The target is a HutD-family protein from Rhodanobacteraceae, possibly a single domain of it. Its site combines strands bearing both hydrophobic and arginine side chains, the adjoining loops, and a short helix near the C-terminus.

Target sequence: MSAGPIPVDAWPGGPATSAGEALHPLFGTVTGEPPQGTDDWHWQLALHTLAAGAELPTGPAEPGQITPLDAPLQLHQHDGHSRALLRLQVARGPFTGRALAAEATRVVSLRIREGVAAELIARPLQGPMLLPTGARWMAWLLAGRAEVQWGDTRWPLPVDRPMWLPDDNARRLRIDGGGEVLLLKIDARGVDPLTLDTLG

Starting design, an 85-residue minibinder: MRRRLTDRDFRRYFRLSLAYFRRQYIDLDSEDIRILREIFEVLFYLARRGNRRAYRDYAEFRLRNGFLMEEDVEFFRALYDRLRR

All structures and binding outcomes below come from computation, and none is an experimental measurement. Each mutant is made from and compared with the template, the best design up to that point. Substitutions are always in the binder.

Arg23 to Gln, Asp27 to Ile and Phe67 to Met together are predicted to impair binding, and the mutant has no reliable pose. In the template, Arg23 lies against target Leu194, the Asp27 backbone hydrogen-bonds to target Arg172, and Phe67 covers target Pro128 and Leu130. Any of the three could be responsible.

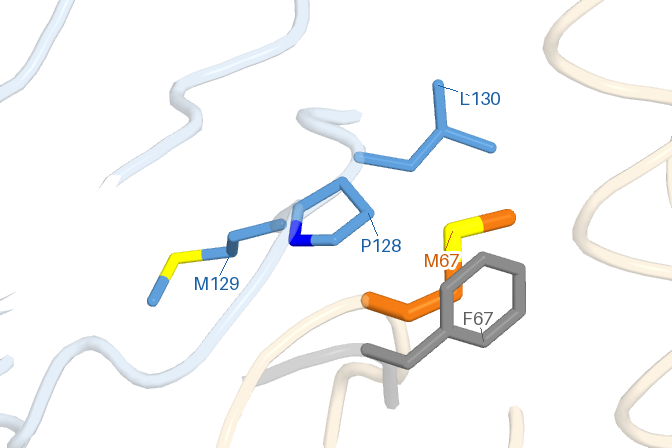
Phe67 to Met beside target Pro128, Met129 and Leu130, with the old side chain gray, the new one orange and target residues blue. Each close-up shows one of several predicted models, with close polar atoms joined by dashes; the text follows the consensus of the predictions, so the two can differ.

With Gln24 to Asn and Ile26 to Arg, the design ranks better and becomes the template. Asn24 leaves target Leu194 but keeps the backbone-to-backbone hydrogen bond with target Thr133 and adds another from its backbone to that residue. Arg26 still rests on target Thr133 and Ala170, and now hydrogen-bonds to the backbone of target Asn169, which isoleucine's side chain cannot do. These polar gains may outweigh the loss of Asp27's bond to target Arg172.

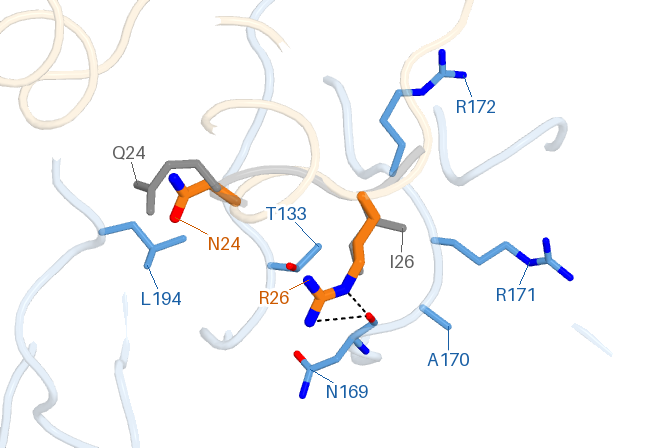
Ile26 to Arg and Gln24 to Asn near target Thr133, Asn169, Ala170 and Leu194.

Asn24 to Lys leaves the ranking about the same, so the template stays. Lysine adds contact with target Pro132, while the bonds to target Thr133 persist. They use the binder's backbone, which may explain why either side chain serves.

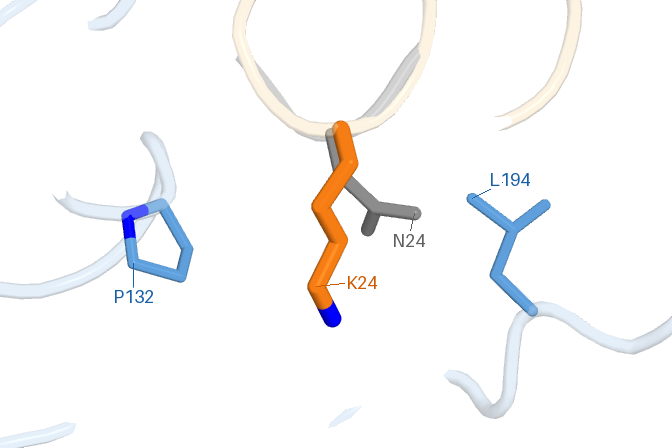
Asn24 to Lys beside target Pro132 and Leu194.

The mutant combining Tyr20 to Phe, Glu31 to Asp and Ile35 to Tyr ranks worse. Either ring at position 20 only grazes target Leu194 and Leu199. Tyr35 sits more fully on target Pro128, and Asp27 regains its backbone bond, but the shorter Asp31 loses Glu31's salt bridge to target Arg174. That loss is a plausible cost, although it also ends an unfavorable approach to target Asp176.

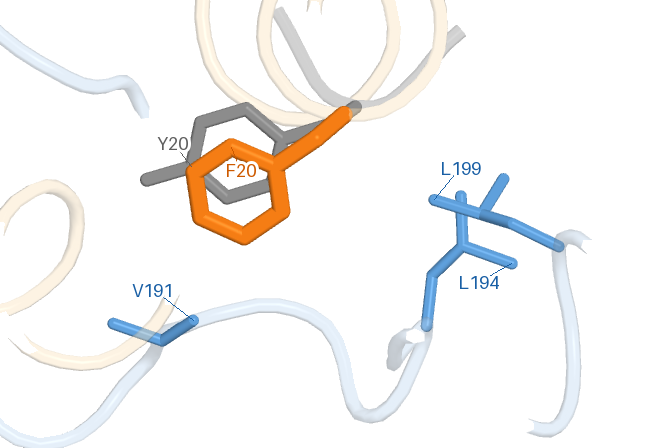
Tyr20 to Phe near target Val191, Leu194 and Leu199.

Arg26 to Asn, Leu68 to Val and Phe75 to His make the design far less likely to bind, by the model, with no dependable pose. Asparagine may be too short to reach the backbone of target Asn169, and histidine is a more polar partner than phenylalanine for target Leu196. Leu68 bonds to target Arg123 through its backbone, so valine's effect is unclear.

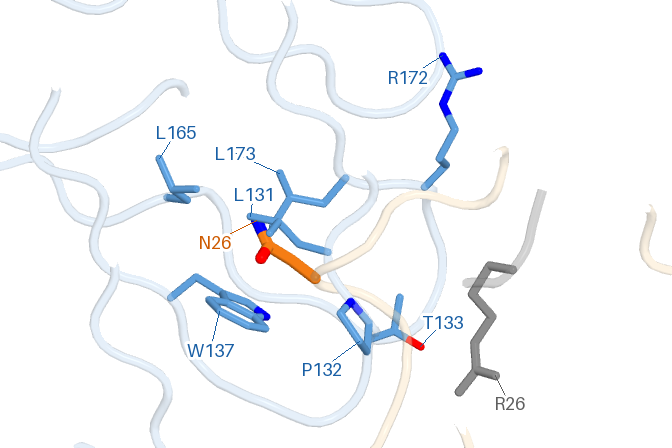
Arg26 to Asn, overlaid on the template's pose, near target Pro132, Thr133 and Arg172.

Asp27 to Gln with Asn65 to Leu ranks far worse and yields no trustworthy complex. Asp27 only brushes target Ala170, Arg171 and Arg172, and Asn65 only brushes target Gln126. Such light contacts do not explain the drop, though removing a negative charge near arginines may contribute.

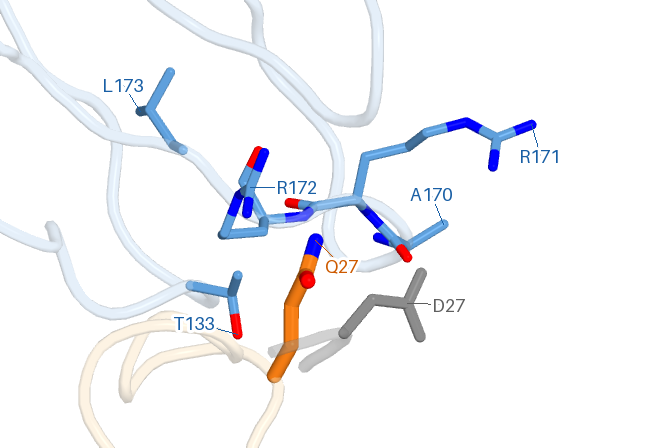
Asp27 to Gln, overlaid on the template's pose, near target Ala170, Arg171 and Arg172.

For Asp27 to Ile, Leu79 to Pro and Arg82 to Met, the model predicts greatly impaired binding and cannot place the binder with confidence. Leu79 and Arg82, in the binder's fourth helix, both lie on target Leu196. Proline could disrupt that helix, and the acid at position 27 is again removed.

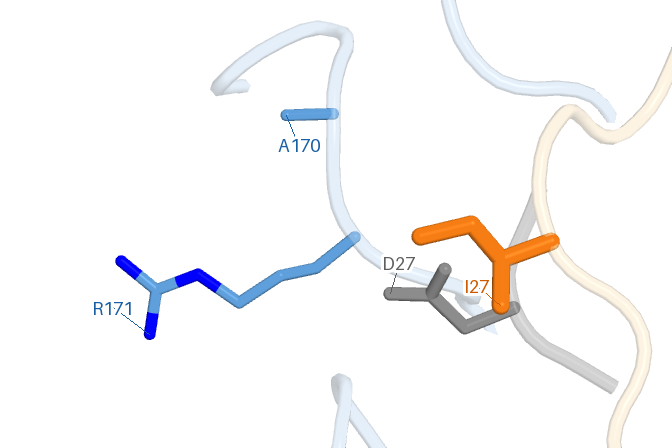
Asp27 to Ile beside target Ala170 and Arg171.

Tyr20 to Val, Asn65 to Tyr and Leu68 to Tyr rank far worse as a set, with no settled pose. The template's Tyr20 and Asn65 touch the target only lightly, and Leu68 uses its backbone to meet target Arg123. The new rings might crowd this region, but the contacts identify no cause.

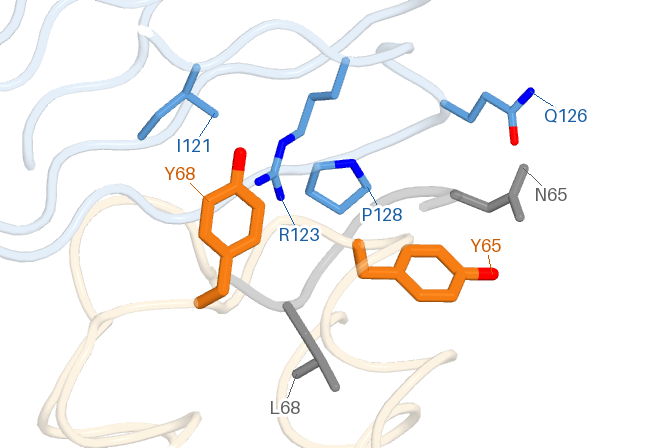
Leu68 to Tyr and Asn65 to Tyr, overlaid on the template's pose, near target Arg123, Gln126 and Pro128.

The mutant with Tyr25 to Val and Asp32 to Gln is far less likely to bind, by the model, and lacks a credible pose. Tyr25 spans target Leu130, Leu131 and Pro132, while Asp32 forms salt bridges with target Arg172 and Arg174. Valine offers less surface and glutamine no charge, so either could be costly.

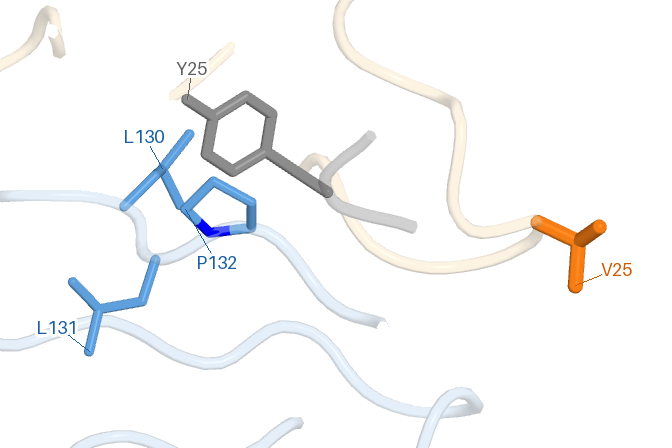
Tyr25 to Val, overlaid on the template's pose, beside target Leu130, Leu131 and Pro132.

Tyr25 to Ser plus Arg26 to Leu is predicted to impair binding severely, leaving the pose uncertain. Serine is probably too small to cover the patch under Tyr25, and leucine cannot reproduce Arg26's hydrogen bond to target Asn169.

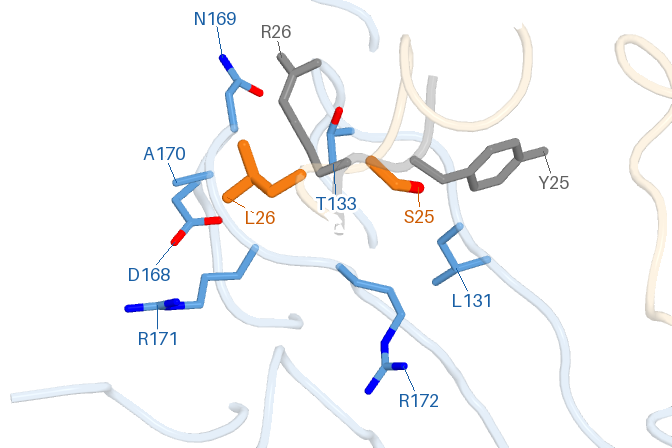
Tyr25 to Ser and Arg26 to Leu, overlaid on the template's pose, near target Leu131, Thr133 and Asn169.

Asn24 to Lys, Asp27 to Glu and Met69 to Trp are together predicted to improve binding, and all are carried forward. Trp69 keeps methionine's contacts with target Met129, Leu131 and Pro132, extends to Ile121, Arg123 and Trp137, and hydrogen-bonds to the backbone of Leu130. Its large ring and NH group appear well suited to this mostly hydrophobic surface. Glu27 reaches a salt bridge with target Arg171, and Lys24 touches target Pro132 and Leu194. Binder Leu16 and Glu71 lose their contacts with target Leu199 and Lys185, respectively. Lys24 alone made little difference, which points toward the other substitutions without separating them.

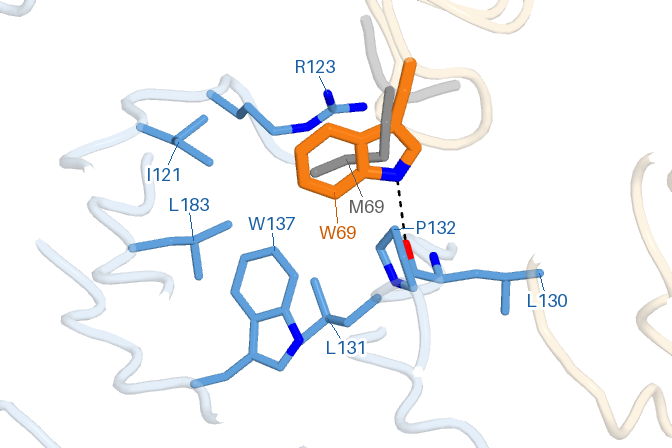
Met69 to Trp among target Ile121, Arg123, Leu130, Leu131, Pro132 and Trp137.

Ala78 to Gln ranks worse. Alanine nestles against target Leu196, whereas glutamine hydrogen-bonds to that residue's backbone. The new bond apparently does not repay the loss of a close nonpolar fit.

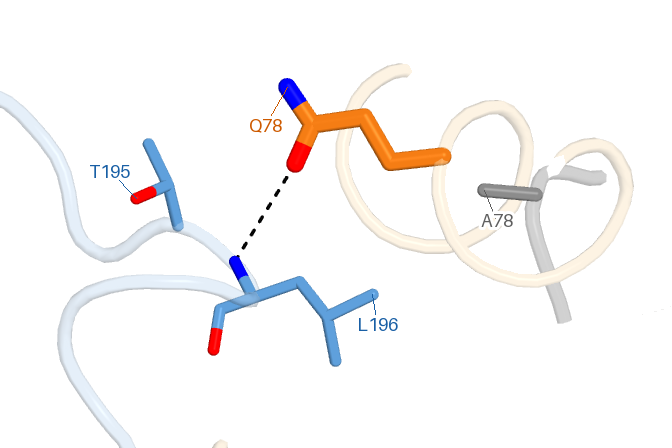
Ala78 to Gln beside target Thr195 and Leu196.

Combining Arg23 to Ile, Asp32 to Trp and Asn65 to Gly leaves the design far less likely to bind, by the model, and without a convincing pose. In this template Arg23 lies on target Leu194 and bonds to the backbone of Thr198, Asn65 touches target Gln126, and Asp32 pairs with target Arg172 and Arg174. The replacements can supply neither that side-chain hydrogen bond nor the salt bridges.

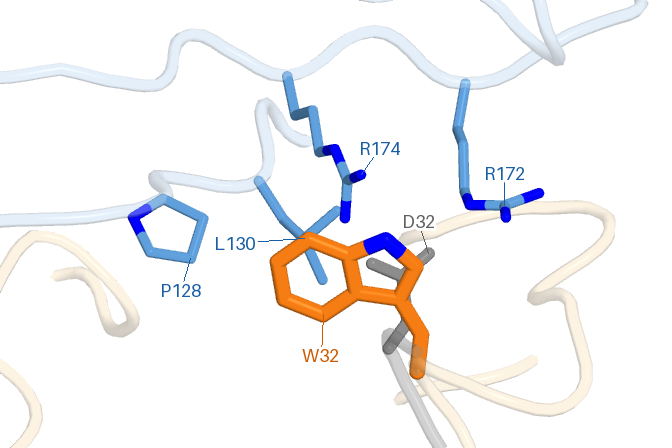
Asp32 to Trp near target Leu130, Arg172 and Arg174.

Phe75 to Val is predicted to impair binding. The ring lies across target Leu196 and Leu199, but valine only skims Leu196, suggesting that this position needs size as well as hydrophobicity.

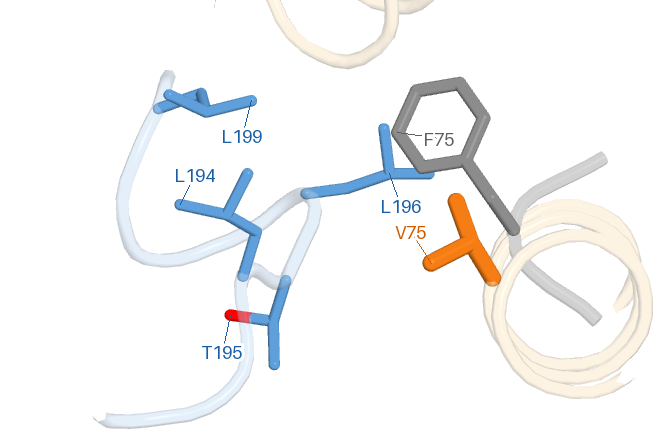
Phe75 to Val beside target Leu196 and Leu199.

With Trp69 to Val, the mutant ranks far worse and has no reliable pose. Valine can neither span the surface from target Ile121 to Trp137 nor bond through its side chain to target Leu130. As the only substitution, it marks position 69 as a likely anchor.

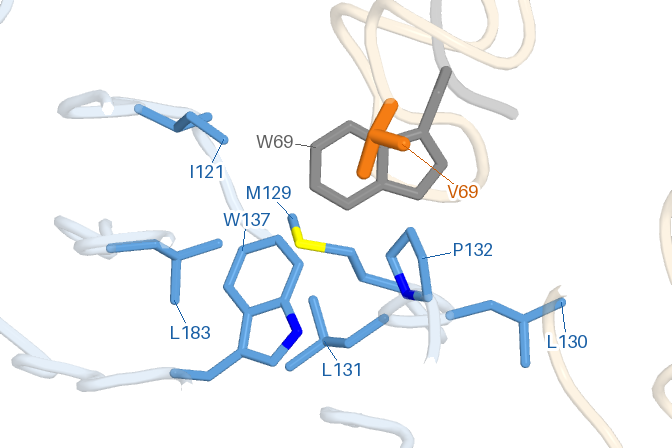
Trp69 to Val among target Ile121, Met129, Pro132 and Trp137.

Asp32 to Lys with Trp69 to Asp is predicted to impair binding greatly, and no clear pose emerges. In the template's arrangement, lysine would face like charges on target Arg172 and Arg174, while aspartate would put a small charged group on the hydrophobic surface that tryptophan covers.

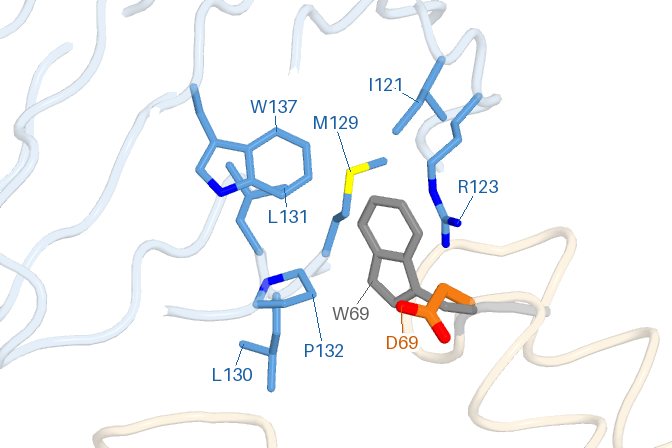
Trp69 to Asp, overlaid on the template's pose, among target Ile121, Met129, Pro132 and Trp137.

Asp32 to Glu makes the design more likely to bind, by the model, and gives a new template. Glutamate keeps the salt bridges to target Arg172 and Arg174 and packs against Arg174 in place of Leu130. Binder Phe21 now meets target Leu130, the Tyr25 backbone bonds to target Arg174, and Arg26 touches target Arg171. Asp29 loses its bridge to target Arg174, and Trp69 its contact with target Leu131. The extra methylene seems to let the neighborhood settle more favorably while preserving the charge.

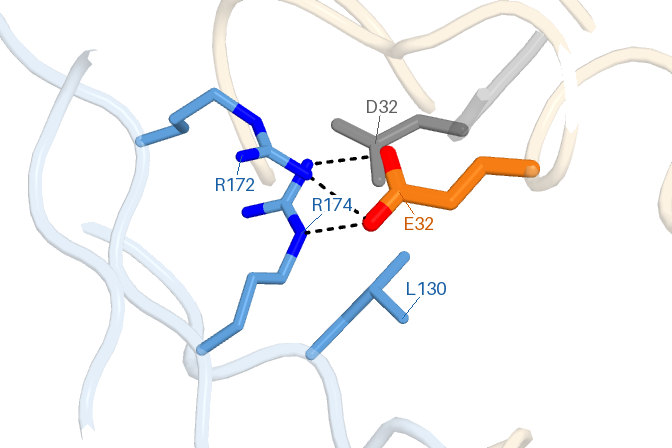
Asp32 to Glu beside target Leu130, Arg172 and Arg174.

Tyr25 to Phe ranks far worse. The ring still covers target Leu130, Leu131 and Pro132, but backbone hydrogen bonds are lost from position 25 to target Arg174 and from Glu27 to target Arg172 and Arg174. Phe21 also leaves target Leu130, and Asp29, Glu32 and Trp69 regain earlier contacts. The lost bonds do not use the tyrosine hydroxyl, so its role may be indirect, perhaps in positioning this segment.

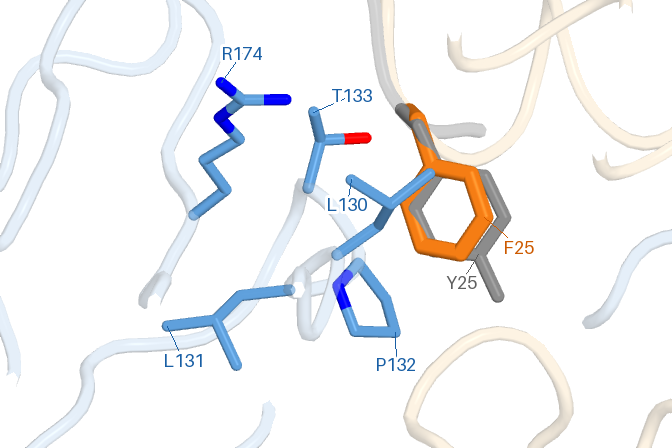
Tyr25 to Phe near target Leu130, Leu131, Pro132 and Arg174.

The best design overall is the template obtained with Asp32 to Glu. It ranks far better than the start and has a confidently predicted interface, carrying Gln24 to Lys, Ile26 to Arg, Asp27 to Glu, Asp32 to Glu and Met69 to Trp.

Final design: MRRRLTDRDFRRYFRLSLAYFRRKYRELDSEEIRILREIFEVLFYLARRGNRRAYRDYAEFRLRNGFLWEEDVEFFRALYDRLRR

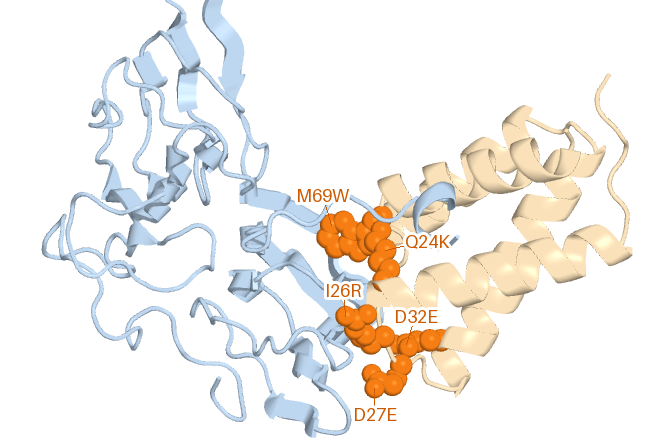
The final complex, with the target pale blue, the binder pale orange and side chains that differ from the start as orange spheres.

The predictions favor a binder that joins aromatic packing to complementary charge. Position 69 suits tryptophan, covering target Ile121, Met129, Pro132 and Trp137 and bonding to the Leu130 backbone. Position 25 suits tyrosine over target Leu130 to Pro132. Target Arg172 and Arg174 call for an acid at position 32, preferably glutamate, and target Leu196 is best met by a large hydrophobic side chain at 75 and a small one at 78. Arg26 and Glu27 fit the target loop from Asn169 to Arg172, although neither was tested alone, and position 24 accepts asparagine or lysine.

The predictions argue against shrinking Trp69 or Phe75, removing the Tyr25 hydroxyl, and replacing Ala78 with glutamine. Loss of the acid at 27 or 32 and proline in the fourth helix also look unfavorable, though these appear only alongside other substitutions.